# Mutational analysis of a minibinder against a Toxocara canis globin

The target was a globin family profile domain-containing protein from the roundworm Toxocara canis, and the sequence used may represent one domain of it. The modelled binding site was mostly helical, with a few loop residues, and presented both nonpolar and charged side chains.

Target sequence: MGCEMSIPEPRHLNRNTVSPMKPSTITVKNISEGVKDVENKLFLNDHQKELIEKHWKQTLMLQKPDIFYRALFDTIASSSKAKEVLGVENFNNEQLAQWPKLKQISGGHCRFFEEIILTHHLANDQVFAASEQLGRIHAAFRKYGVKPHFLDIWRQLFQGYIEMLKFENADEARAHAEAWSILQNLVVSHMNVGYADEAQKLRRCQRGNKII

Starting binder, 94 residues: PPSEAEEIRRFNRRFRRFIRILLQLVTNPAQKRQLRFFLDLFGSDDLAEILREDFGLDPRDAFDRDFDFAEFARRLFGFDFDDEIVDALFREVD

Modelled complex:
Amino acid sequence: MGCEMSIPEPRHLNRNTVSPMKPSTITVKNISEGVKDVENKLFLNDHQKELIEKHWKQTLMLQKPDIFYRALFDTIASSSKAKEVLGVENFNNEQLAQWPKLKQISGGHCRFFEEIILTHHLANDQVFAASEQLGRIHAAFRKYGVKPHFLDIWRQLFQGYIEMLKFENADEARAHAEAWSILQNLVVSHMNVGYADEAQKLRRCQRGNKII
Amino acid sequence: PPSEAEEIRRFNRRFRRFIRILLQLVTNPAQKRQLRFFLDLFGSDDLAEILREDFGLDPRDAFDRDFDFAEFARRLFGFDFDDEIVDALFREVD
């Protein structure tokens, strides 16, 4: 009866079947190589950018035009704390599906990605600046945006829908999904910068007012 | 016992050292810019409160032996480190 361990390996430990070296021999040089390997996976290369742009209209918007709505719905529906932050803690799933702000917020998400992909062609400077500004907006208008904690949940749910897209070539499907995972990582990490910056400024302003 | 302000200050020092180590190791200019931005932001009690309240990352857990620096780095910077590399970096921070 079932001999394999039922404990799943974490995704960030998605090991190849080969691990030639044990942690007990980690040195400063090995740390540098490990950081470099991670750094190389933090940015889109030109092929990955072309793949995302090529497939935006012909694959993503054709097969899953409501992907941003679905990902946001799933994020909120799965978290009572997300519902509380957005002021919908008493909504059931039917009420949430009919909530006008769900369409407004997810529509804003869709327009954000459409602009950086189709207008700016995922140019790094544009992606970073737009994502930082989106993070500042979320901090300034918390009732219109999702907190950073929920962005991580949202990103994982969104990636699940990306992985469901149907391609004729399985290698291209995998490369496209990897490119989206990197893009979402860039966007969320730079939103975190903008969010933290704006939230810090707002708290300092509030503390200054209390002193006076 | 140490005050919350002392705990936050200790966390900020550990985290700033962590960022400085990463700055010595990363080579991409855009990544360096992001790390320098966070380095400049750390050093205030407000940021630790923001991390706890809005990011779900409690800085006081950094004094716990079980603190997940890999998850912290992944959630904040998008770095998806191998656990072995995180352990080595954590020893450099201490």
């Amino acid at each position: 009866m079932g001999c394999e361990m039922s404990i799943p390996e974490p995704r960030h430990l998605n090991r190849n079947t080969v691990s030639p070296m044990k942690p007990s021999t980690i040195t400063v040089k090995n740390i540098s190589e490990g950081v470099k390997d991670v750094e190389n996976k933090l940015f889109l290369n030109d092929h990955q950018k072309e793949l995302i742009e090529k497939h935006w209209k012909q694959t993503l918007m054709l097969q899953k035009p409501d992907i941003f709505y679905r990902a946001l719905f799933d994020t909120i529906a799965s978290s009572s704390k997300a519902k509380e932050v957005l002021g919908v803690e008493n909504f059931n799933n039917e009420q949430l599906a009919q909530w006008p702000k769900l369409k407004q917020i997810s529509g804003g998400h869709c327009r954000f990605f459409e602009e950086i992909i189709l207008t700016h062609h995922l140019a790094n400077d544009q992606v970073f600046a737009a994502s930082e500004q989106l993070g500042r907006i979320h901090a300034a208008f918390r009732k219109y945006g999702v907190k950073p904690h929920f962005l991580d949940i949202w990103r994982q749910l969104f990636q699940g829908y990306i992985e469901m897209l149907k391609f004729e070539n399985a290698d291209e499907a995998r490369a496209h999904a990897e490119a989206w995972s990197i893009l979402q990582n860039l966007v969320v990490s730079h939103m975190n910068v903008g969010y933290a910056d704006e939230a810090q400024k707002l708290r300092r302003c509030q503390r200054g007012n209390k002193i006076i | 016992p140490p005050s919350e302000a002392e705990e936050i200050r200790r966390f900020n020092r550990r985290f700033r050292r962590f960022i400085r180590i990463l700055l010595q190791l990363v080579t991409n200019p855009a990544q360096k810019r992001q790390l320098r931005f966070f380095l400049d932001l750390f050093g205030s009690d407000d940021l630790a409160e923001i991390l706890r309240e809005d990011f779900g990352l409690d800085p006081r857990d950094a004094f716990d032996r079980d603190f997940d620096f890999a998850e912290f780095a992944r959630r904040l910077f998008g770095f998806d480190f191998d656990d072995e590399i995180v352990d080595a970096l954590f020893r450099e921070v201490d």

All structures and changes in binding described here were predicted by computation, and none was measured. Each variant carried two binder mutations and was compared with the working design, the best binder up to that point.

(1) Phe55Leu and Phe81Tyr altered two aromatic residues of the starting binder. Phe55, in helix 3, lay against target Pro148 and Asn192, and loop residue Phe81 against target Val35 and Val38. Modelled binding dropped sharply. The variant could not be placed reliably on the target, so its new contacts were unknown. A smaller side chain at position 55 or a hydroxyl group beside the valines may have been responsible.

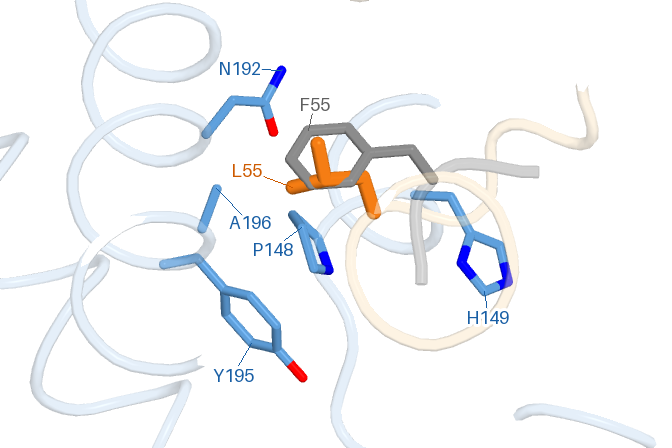
Phe55Leu near target Pro148, Asn192 and Tyr195, with the old side chain in gray, the new one in orange and target residues in blue. The close-ups each come from a single predicted structure, whose polar contacts are dashed; some don't hold up in repeat predictions, and the text doesn't count them.

(2) Ile50Asn and Phe81Gln replaced nonpolar side chains with amides. Ile50, in helix 3, rested on target Gln200 and Arg203, while Phe81 covered target Val35 and Val38. When these mutations were introduced, predicted binding was greatly weakened. No dependable model of the complex emerged. Valine side chains offer an amide no hydrogen-bond partner, so glutamine probably suited that surface poorly, although its effect was not separated from that of Ile50Asn.

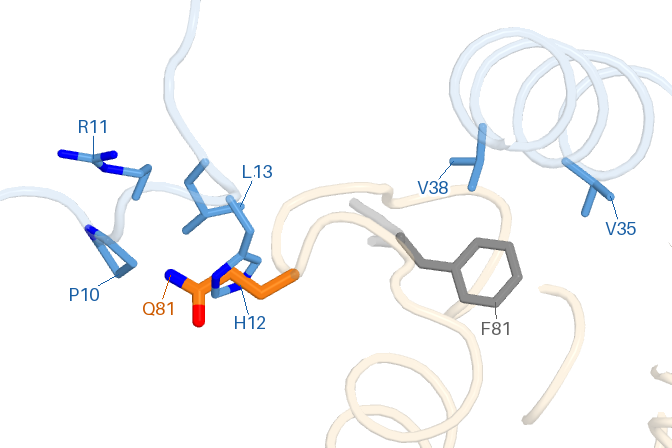
Phe81Gln, superimposed on the earlier design's pose, with target Val35, Val38 and Pro10 to Leu13.

(3) Gln31Asn and Leu76Ala shortened two side chains. Gln31, in helix 2, touched target Leu42 and Phe43, and Leu76, in helix 5, made a backbone hydrogen bond to target Asn192. According to the prediction, the pair made the binder worse at holding the target. Its binding geometry was uncertain. Alanine retains the backbone groups of leucine, so any cost at position 76 may have come from poorer support of helix 5.

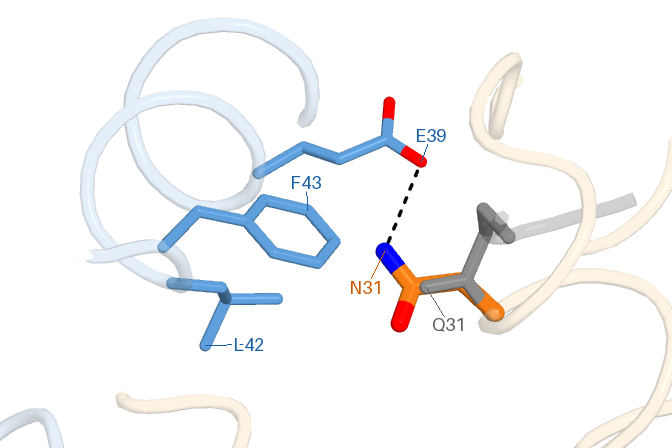
Gln31Asn with target Glu39, Leu42 and Phe43.

(4) Glu49Leu and Glu53Ser removed two acidic groups from helix 3. Glu49 only grazed target Arg203, whereas Glu53 formed a salt bridge with it. Affinity was expected to decrease substantially, and the model settled on no clear placement. The loss of negative charge opposite this basic part of the target was a plausible cause.

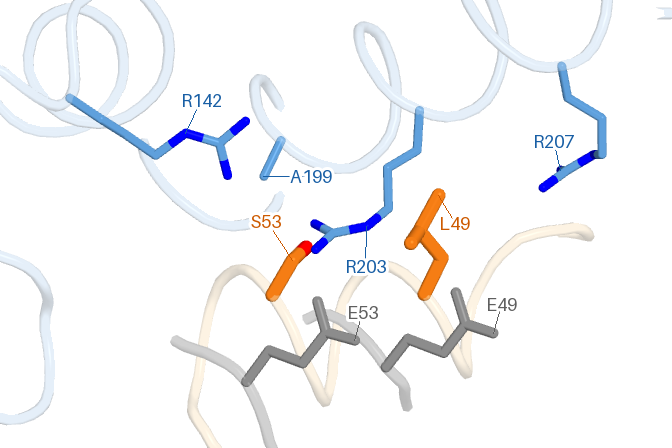
Glu53Ser and Glu49Leu, overlaid on the earlier design's pose, with target Arg142, Arg203 and Arg207.

(5) Phe55Ala removed the ring that met target Pro148 and Asn192, and Arg75Tyr changed helix 5. Arg75 hydrogen-bonded to target His149, lay against target Asp152 and made a backbone hydrogen bond to target Asn192. Predicted association was strongly disfavored relative to the working design. New contacts could not be assigned. The variant gave up both nonpolar bulk and a positive charge beside an aspartate, and either loss could have mattered.

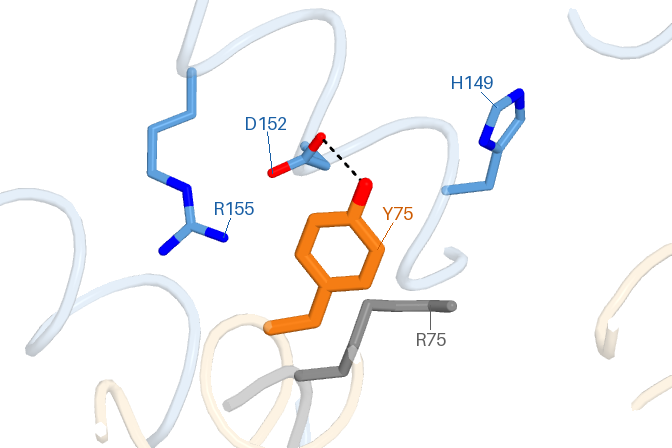
Arg75Tyr with target His149, Asp152 and Arg155.

(6) Asp54Pro and Leu76Gly changed helices 3 and 5. Asp54 formed salt bridges with target Arg142, Lys147 and Arg203, shared a backbone hydrogen bond with target His149 and touched target Tyr195. The Leu76 backbone bonded to target Asn192. Binding fell steeply in the model, leaving no trustworthy pose. Proline lacks both the carboxylate and a backbone NH, and proline and glycine both tend to destabilize helices, so charge pairing and local structure may have suffered together. The starting binder remained the working design.

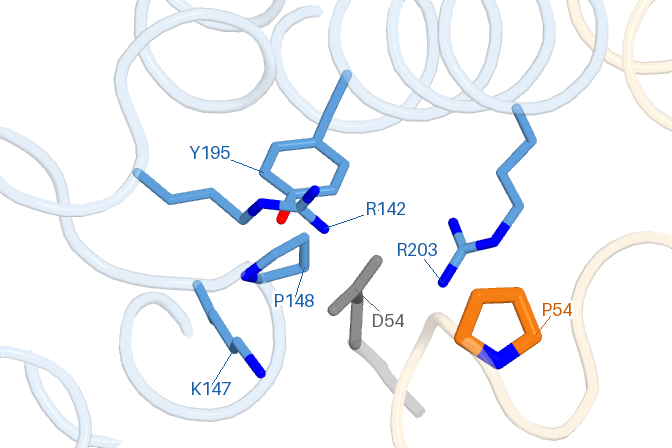
Asp54Pro, superimposed on the earlier design's pose, with target Arg142, Lys147, Tyr195 and Arg203.

(7) Ala30Phe and Gln34Lys both lay in helix 2, where Ala30 touched target Phe128 and Gln34 touched target Val193. When they were introduced, predicted binding improved, and the variant became the working design. Phe30 lay against target Asp125 and Phe128. Lys34 kept the contact with target Val193 and reached target Ser189, to which it hydrogen-bonded. The larger ring probably covered surface that alanine could not, while lysine combined a nonpolar stem with a hydrogen-bonding tip. Their separate contributions were not resolved.

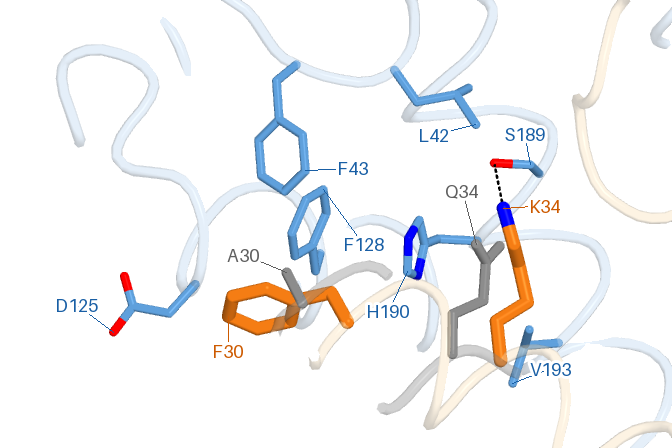
Gln34Lys and Ala30Phe with target Asp125, Phe128, Ser189 and Val193.

(8) Gln31Thr changed a helix 2 residue that now touched target Leu42, and Asp80Pro changed a loop residue in marginal contact with target Val38. The prediction made this binder better at holding the target, and both mutations were carried forward. Pro80 settled against target Val38, whereas Thr31 only brushed target Glu39, Leu42 and Phe43. Proline may have helped by adding nonpolar contact and stiffening the loop, but it was not tested alone, and neighboring binder Phe81 lost its contact with target Val35.

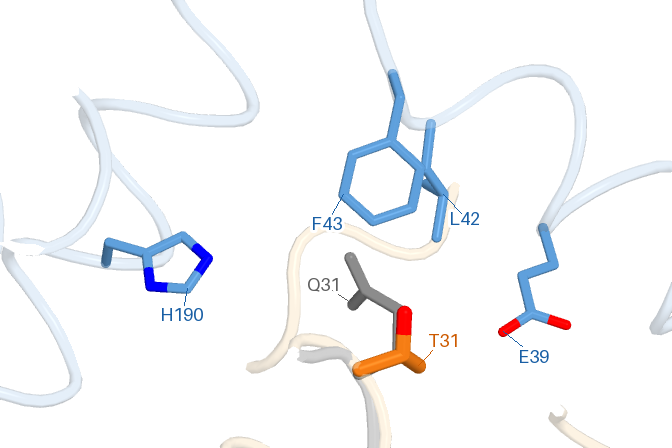
Gln31Thr with target Glu39, Leu42 and Phe43.

(9) Arg75Lys and Arg91Ala replaced two arginines. Arg75 lay against target Asp152 in a salt bridge and made its backbone bond to target Asn192, while Arg91, in helix 6, had no persistent target contact. Affinity was expected to stay about the same, and the working design was retained. Lys75 kept the packing and the backbone bond but not the salt bridge. A long, flexible, positive side chain thus appeared sufficient here. Ala91 likewise made no steady contact.

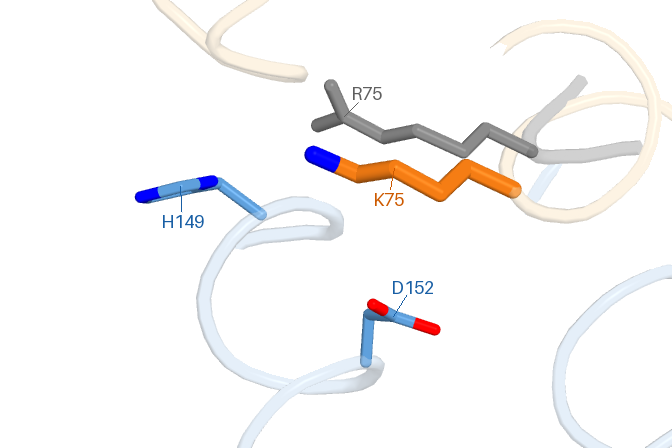
Arg75Lys with target His149 and Asp152.

(10) Lys34Met was combined with Phe79Tyr. Lys34 hydrogen-bonded to target Ser189 and touched target Val193, and loop residue Phe79 rested on target Leu42. Computed association was strongly disfavored relative to the working design. Met34 touched target Ser189 and Val193 without the hydrogen bond. Tyr79 met target Val38 and Leu42, while binder Pro80 lost contact with that valine. The missing hydrogen bond or the new hydroxyl in a nonpolar patch could have explained the decline.

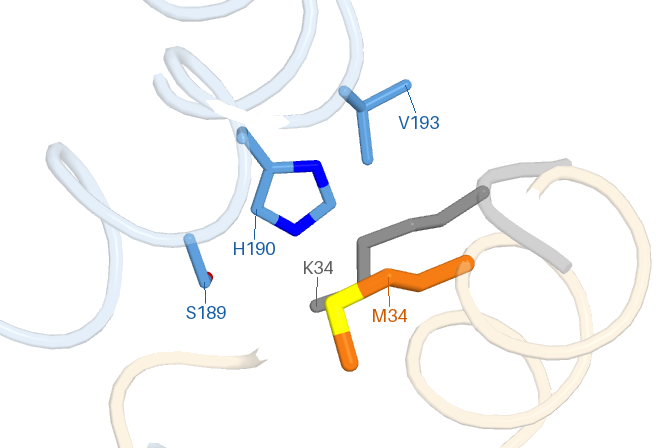
Lys34Met with target Ser189, His190 and Val193.

(11) Phe81Leu and Leu89Ile exchanged nonpolar side chains for others of different shape. Phe81 now touched target Val38, and Leu89, in helix 6, touched target Ile31. Modelled binding rose, and the variant became the working design. Leu81 reached both Val35 and Val38 of the target, and Ile89 stayed on target Ile31. Binder Phe79 and Ile85 gained contacts with target Val35 and Ile31, respectively. The pair probably let this face fit more closely. Unlike the tyrosine and glutamine tried earlier, leucine kept position 81 entirely nonpolar.

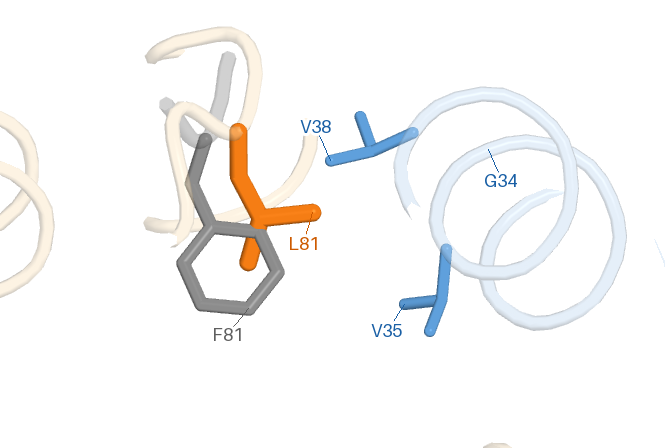
Phe81Leu with target Gly34, Val35 and Val38.

(12) Arg74Glu and Phe77Tyr both lay in helix 5. Arg74 formed a salt bridge with target Asp152 but also sat near the like charge of target Arg155, and Phe77 grazed target Ser189. With these mutations, predicted binding was much weakened. Glu74 made no lasting contact, and Tyr77 remained marginal. The binder shifted, and its Asp54 lost the salt bridge to target Arg203. Repulsion between the new glutamate and target Asp152 may have contributed.

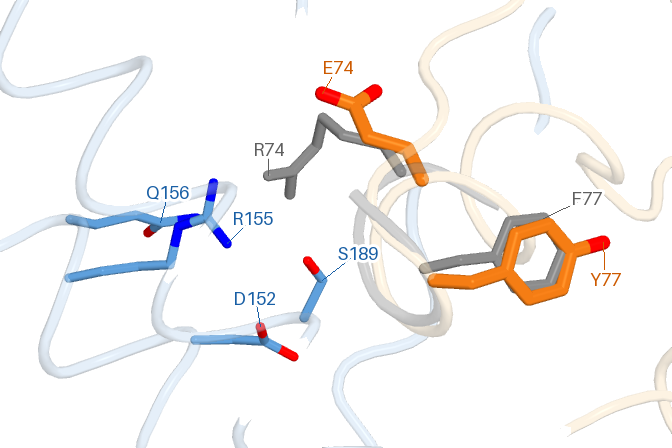
Arg74Glu and Phe77Tyr with target Asp152, Arg155 and Ser189.

(13) Gly56Thr and Asp66Lys changed two loop residues. Gly56 made slight contact with target His149, and Asp66 had no steady partner on the target. According to the prediction, the variant held the target less well. Thr56 lay against target His149, Lys66 made no steady contact, and helix 3 gained contacts with target Arg142 and Tyr195. However, binder Arg74 lost its salt bridge to target Asp152, and binder Lys34 its contact with target His190. These losses may have outweighed the local gains.

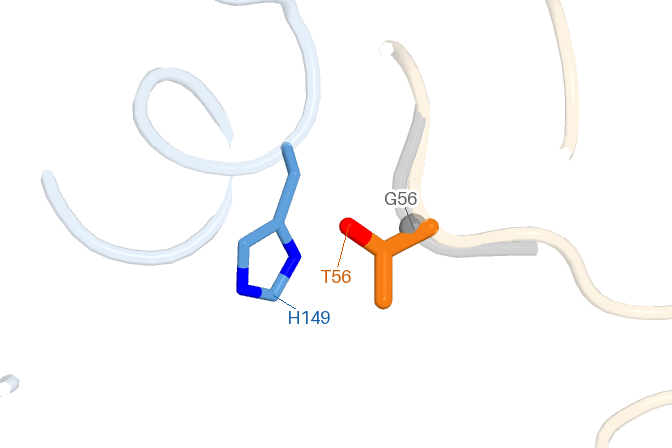
Gly56Thr with target His149.

(14) Glu53Arg reversed a charge paired with target Arg203, and Gly78Ala added a methyl group to a loop residue whose backbone hydrogen-bonded to target Asn185. Affinity was expected to decrease markedly. Arg53 sat near the like charge of target Arg142, and Ala78 touched target Asn185 without the hydrogen bond. The pose shifted, and binder Glu49 and Asp54 lost their salt bridges to target Arg203, which paired with binder Asp46 instead. Together with variant 4, this suggested a preference for an acid at position 53, although the loss of glycine may also have distorted the loop.

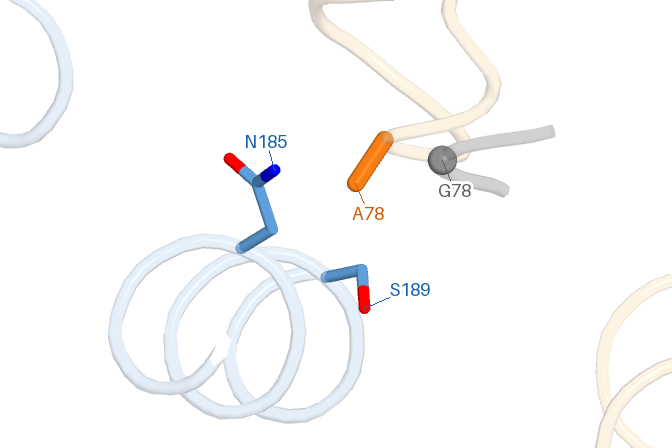
Gly78Ala with target Asn185 and Ser189.

(15) Leu22Ala shortened a helix 1 residue that lay on target Val35. Arg75His replaced the side chain resting on target Asp152, at a position whose backbone bonded to target Asn192. Predicted association was far less favorable than for the working design. Ala22 no longer held any target contact, and binder Ile85 lost target Ile31. His75 kept the existing contacts and added a hydrogen bond to target Asp152. Lost nonpolar packing was the more visible explanation, but histidine is mostly uncharged and may not have replaced arginine as well as lysine did.

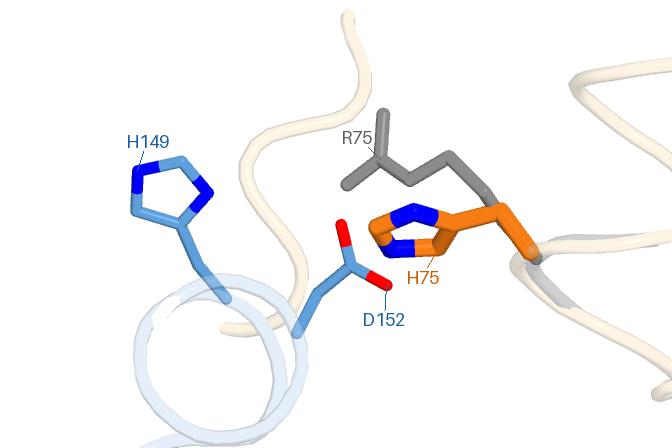
Arg75His with target His149 and Asp152.

(16) Asn12Arg changed a helix 1 residue with no steady target contact, and Thr27Glu changed a loop residue whose backbone hydrogen-bonded to target Glu39. Binding rose in the model, and both mutations entered the working design. Glu27 kept the backbone bond and formed a salt bridge with target Lys36, whereas Arg12 found no lasting partner. Binder Thr31 and Asp46 gained hydrogen bonds to target Glu39 and Gln200, respectively, while binder Ile50 lost its packing. The new charge pair was the likeliest reason for the gain, though it was not isolated.

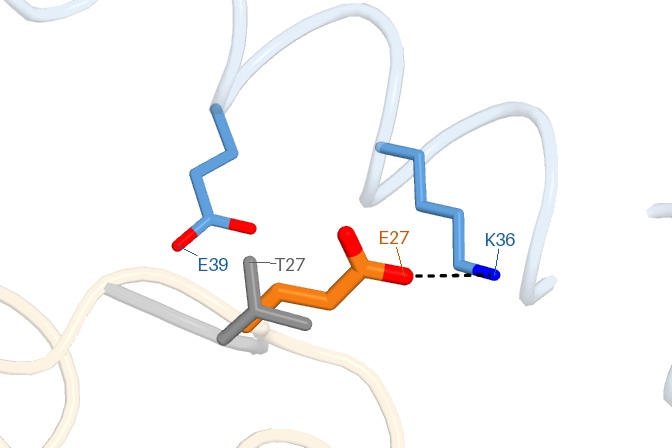
Thr27Glu with target Lys36 and Glu39.

(17) Phe77Tyr was paired with Ile85Met. Phe77 lightly touched target Ser189, and Ile85, in helix 6, rested on target Ile31. When the pair was introduced, predicted binding was weakened. Tyr77 remained marginal, and Met85 touched target Ile31 and Gly34, while binder Leu81 lost target Val35. The longer methionine may have disturbed nearby packing. Phe77Tyr also occurred in variant 12 and may have carried a cost of its own, which its contacts did not explain.

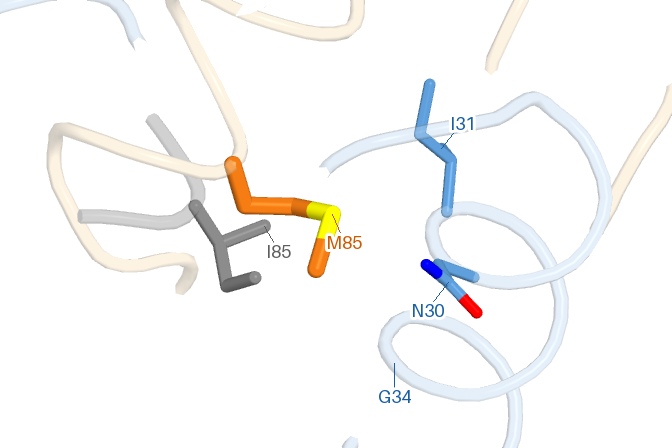
Ile85Met with target Asn30, Ile31 and Gly34.

(18) Gln24Arg changed a helix 1 residue without a steady target partner. Glu49Asp shortened an acid that by now lay against target Arg203 in a salt bridge. Predicted association was on par with the working design, which was retained. Arg24 made no lasting contact, and Asp49 only brushed target Arg203. This particular salt bridge therefore seemed dispensable, at least while a negative charge remained nearby.

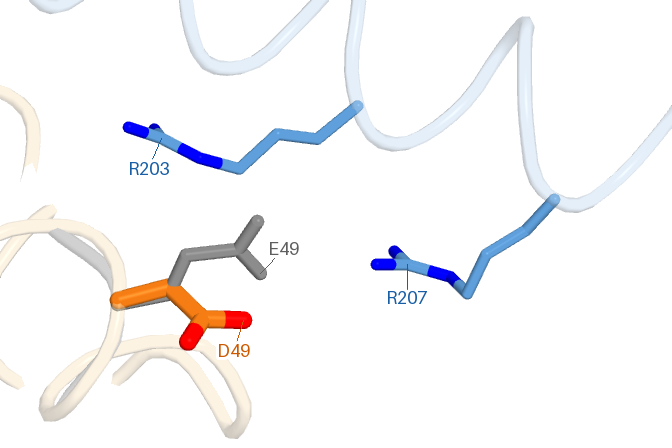
Glu49Asp with target Arg203 and Arg207.

The best design was variant 16, which was predicted to bind far better than the starting binder and had a confidently modelled interface. It carried Asn12Arg, Thr27Glu, Ala30Phe, Gln31Thr, Gln34Lys, Asp80Pro, Phe81Leu and Leu89Ile.

Final binder: PPSEAEEIRRFRRRFRRFIRILLQLVENPFTKRKLRFFLDLFGSDDLAEILREDFGLDPRDAFDRDFDFAEFARRLFGFPLDDEIVDAIFREVD

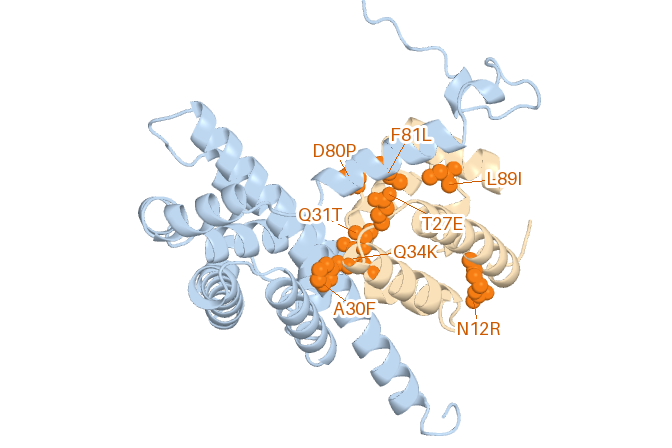
The final complex, with the target in pale blue, the binder in pale orange and side chains that differ from the start as orange spheres.

Because mutations came in pairs, preferences at single positions remained inferences. The predictions favored a closely fitting nonpolar face over target Ile31, Val35, Val38 and Leu42, supplied by binder Leu22, Leu25, Phe79, Pro80, Leu81, Ile85 and Ile89. In helix 2 they favored an aromatic ring at position 30 against target Phe43 and Phe128, and a long hydrogen-bond donor at position 34 reaching target Ser189. Binder Phe37, Phe38 and Phe55 provided further packing around target Asn192, Val193 and Ala196.

The predictions also favored complementary charges. These were acids at binder positions 53 and 54 facing target Arg203, an acid at 27 facing target Lys36, and basic residues at 74 and 75 beside target Asp152. Backbone hydrogen bonds to target Glu39, Asn185 and Asn192 accompanied them. The changes to avoid, judging from the disfavored variants, were polar groups or truncation to alanine on the nonpolar face, removal or reversal of the charges at 53, 54, 74 and 75, smaller residues at 55 and 76, tyrosine at 77, replacement of the loop glycines at 56 and 78, and proline or glycine in the contacting helices.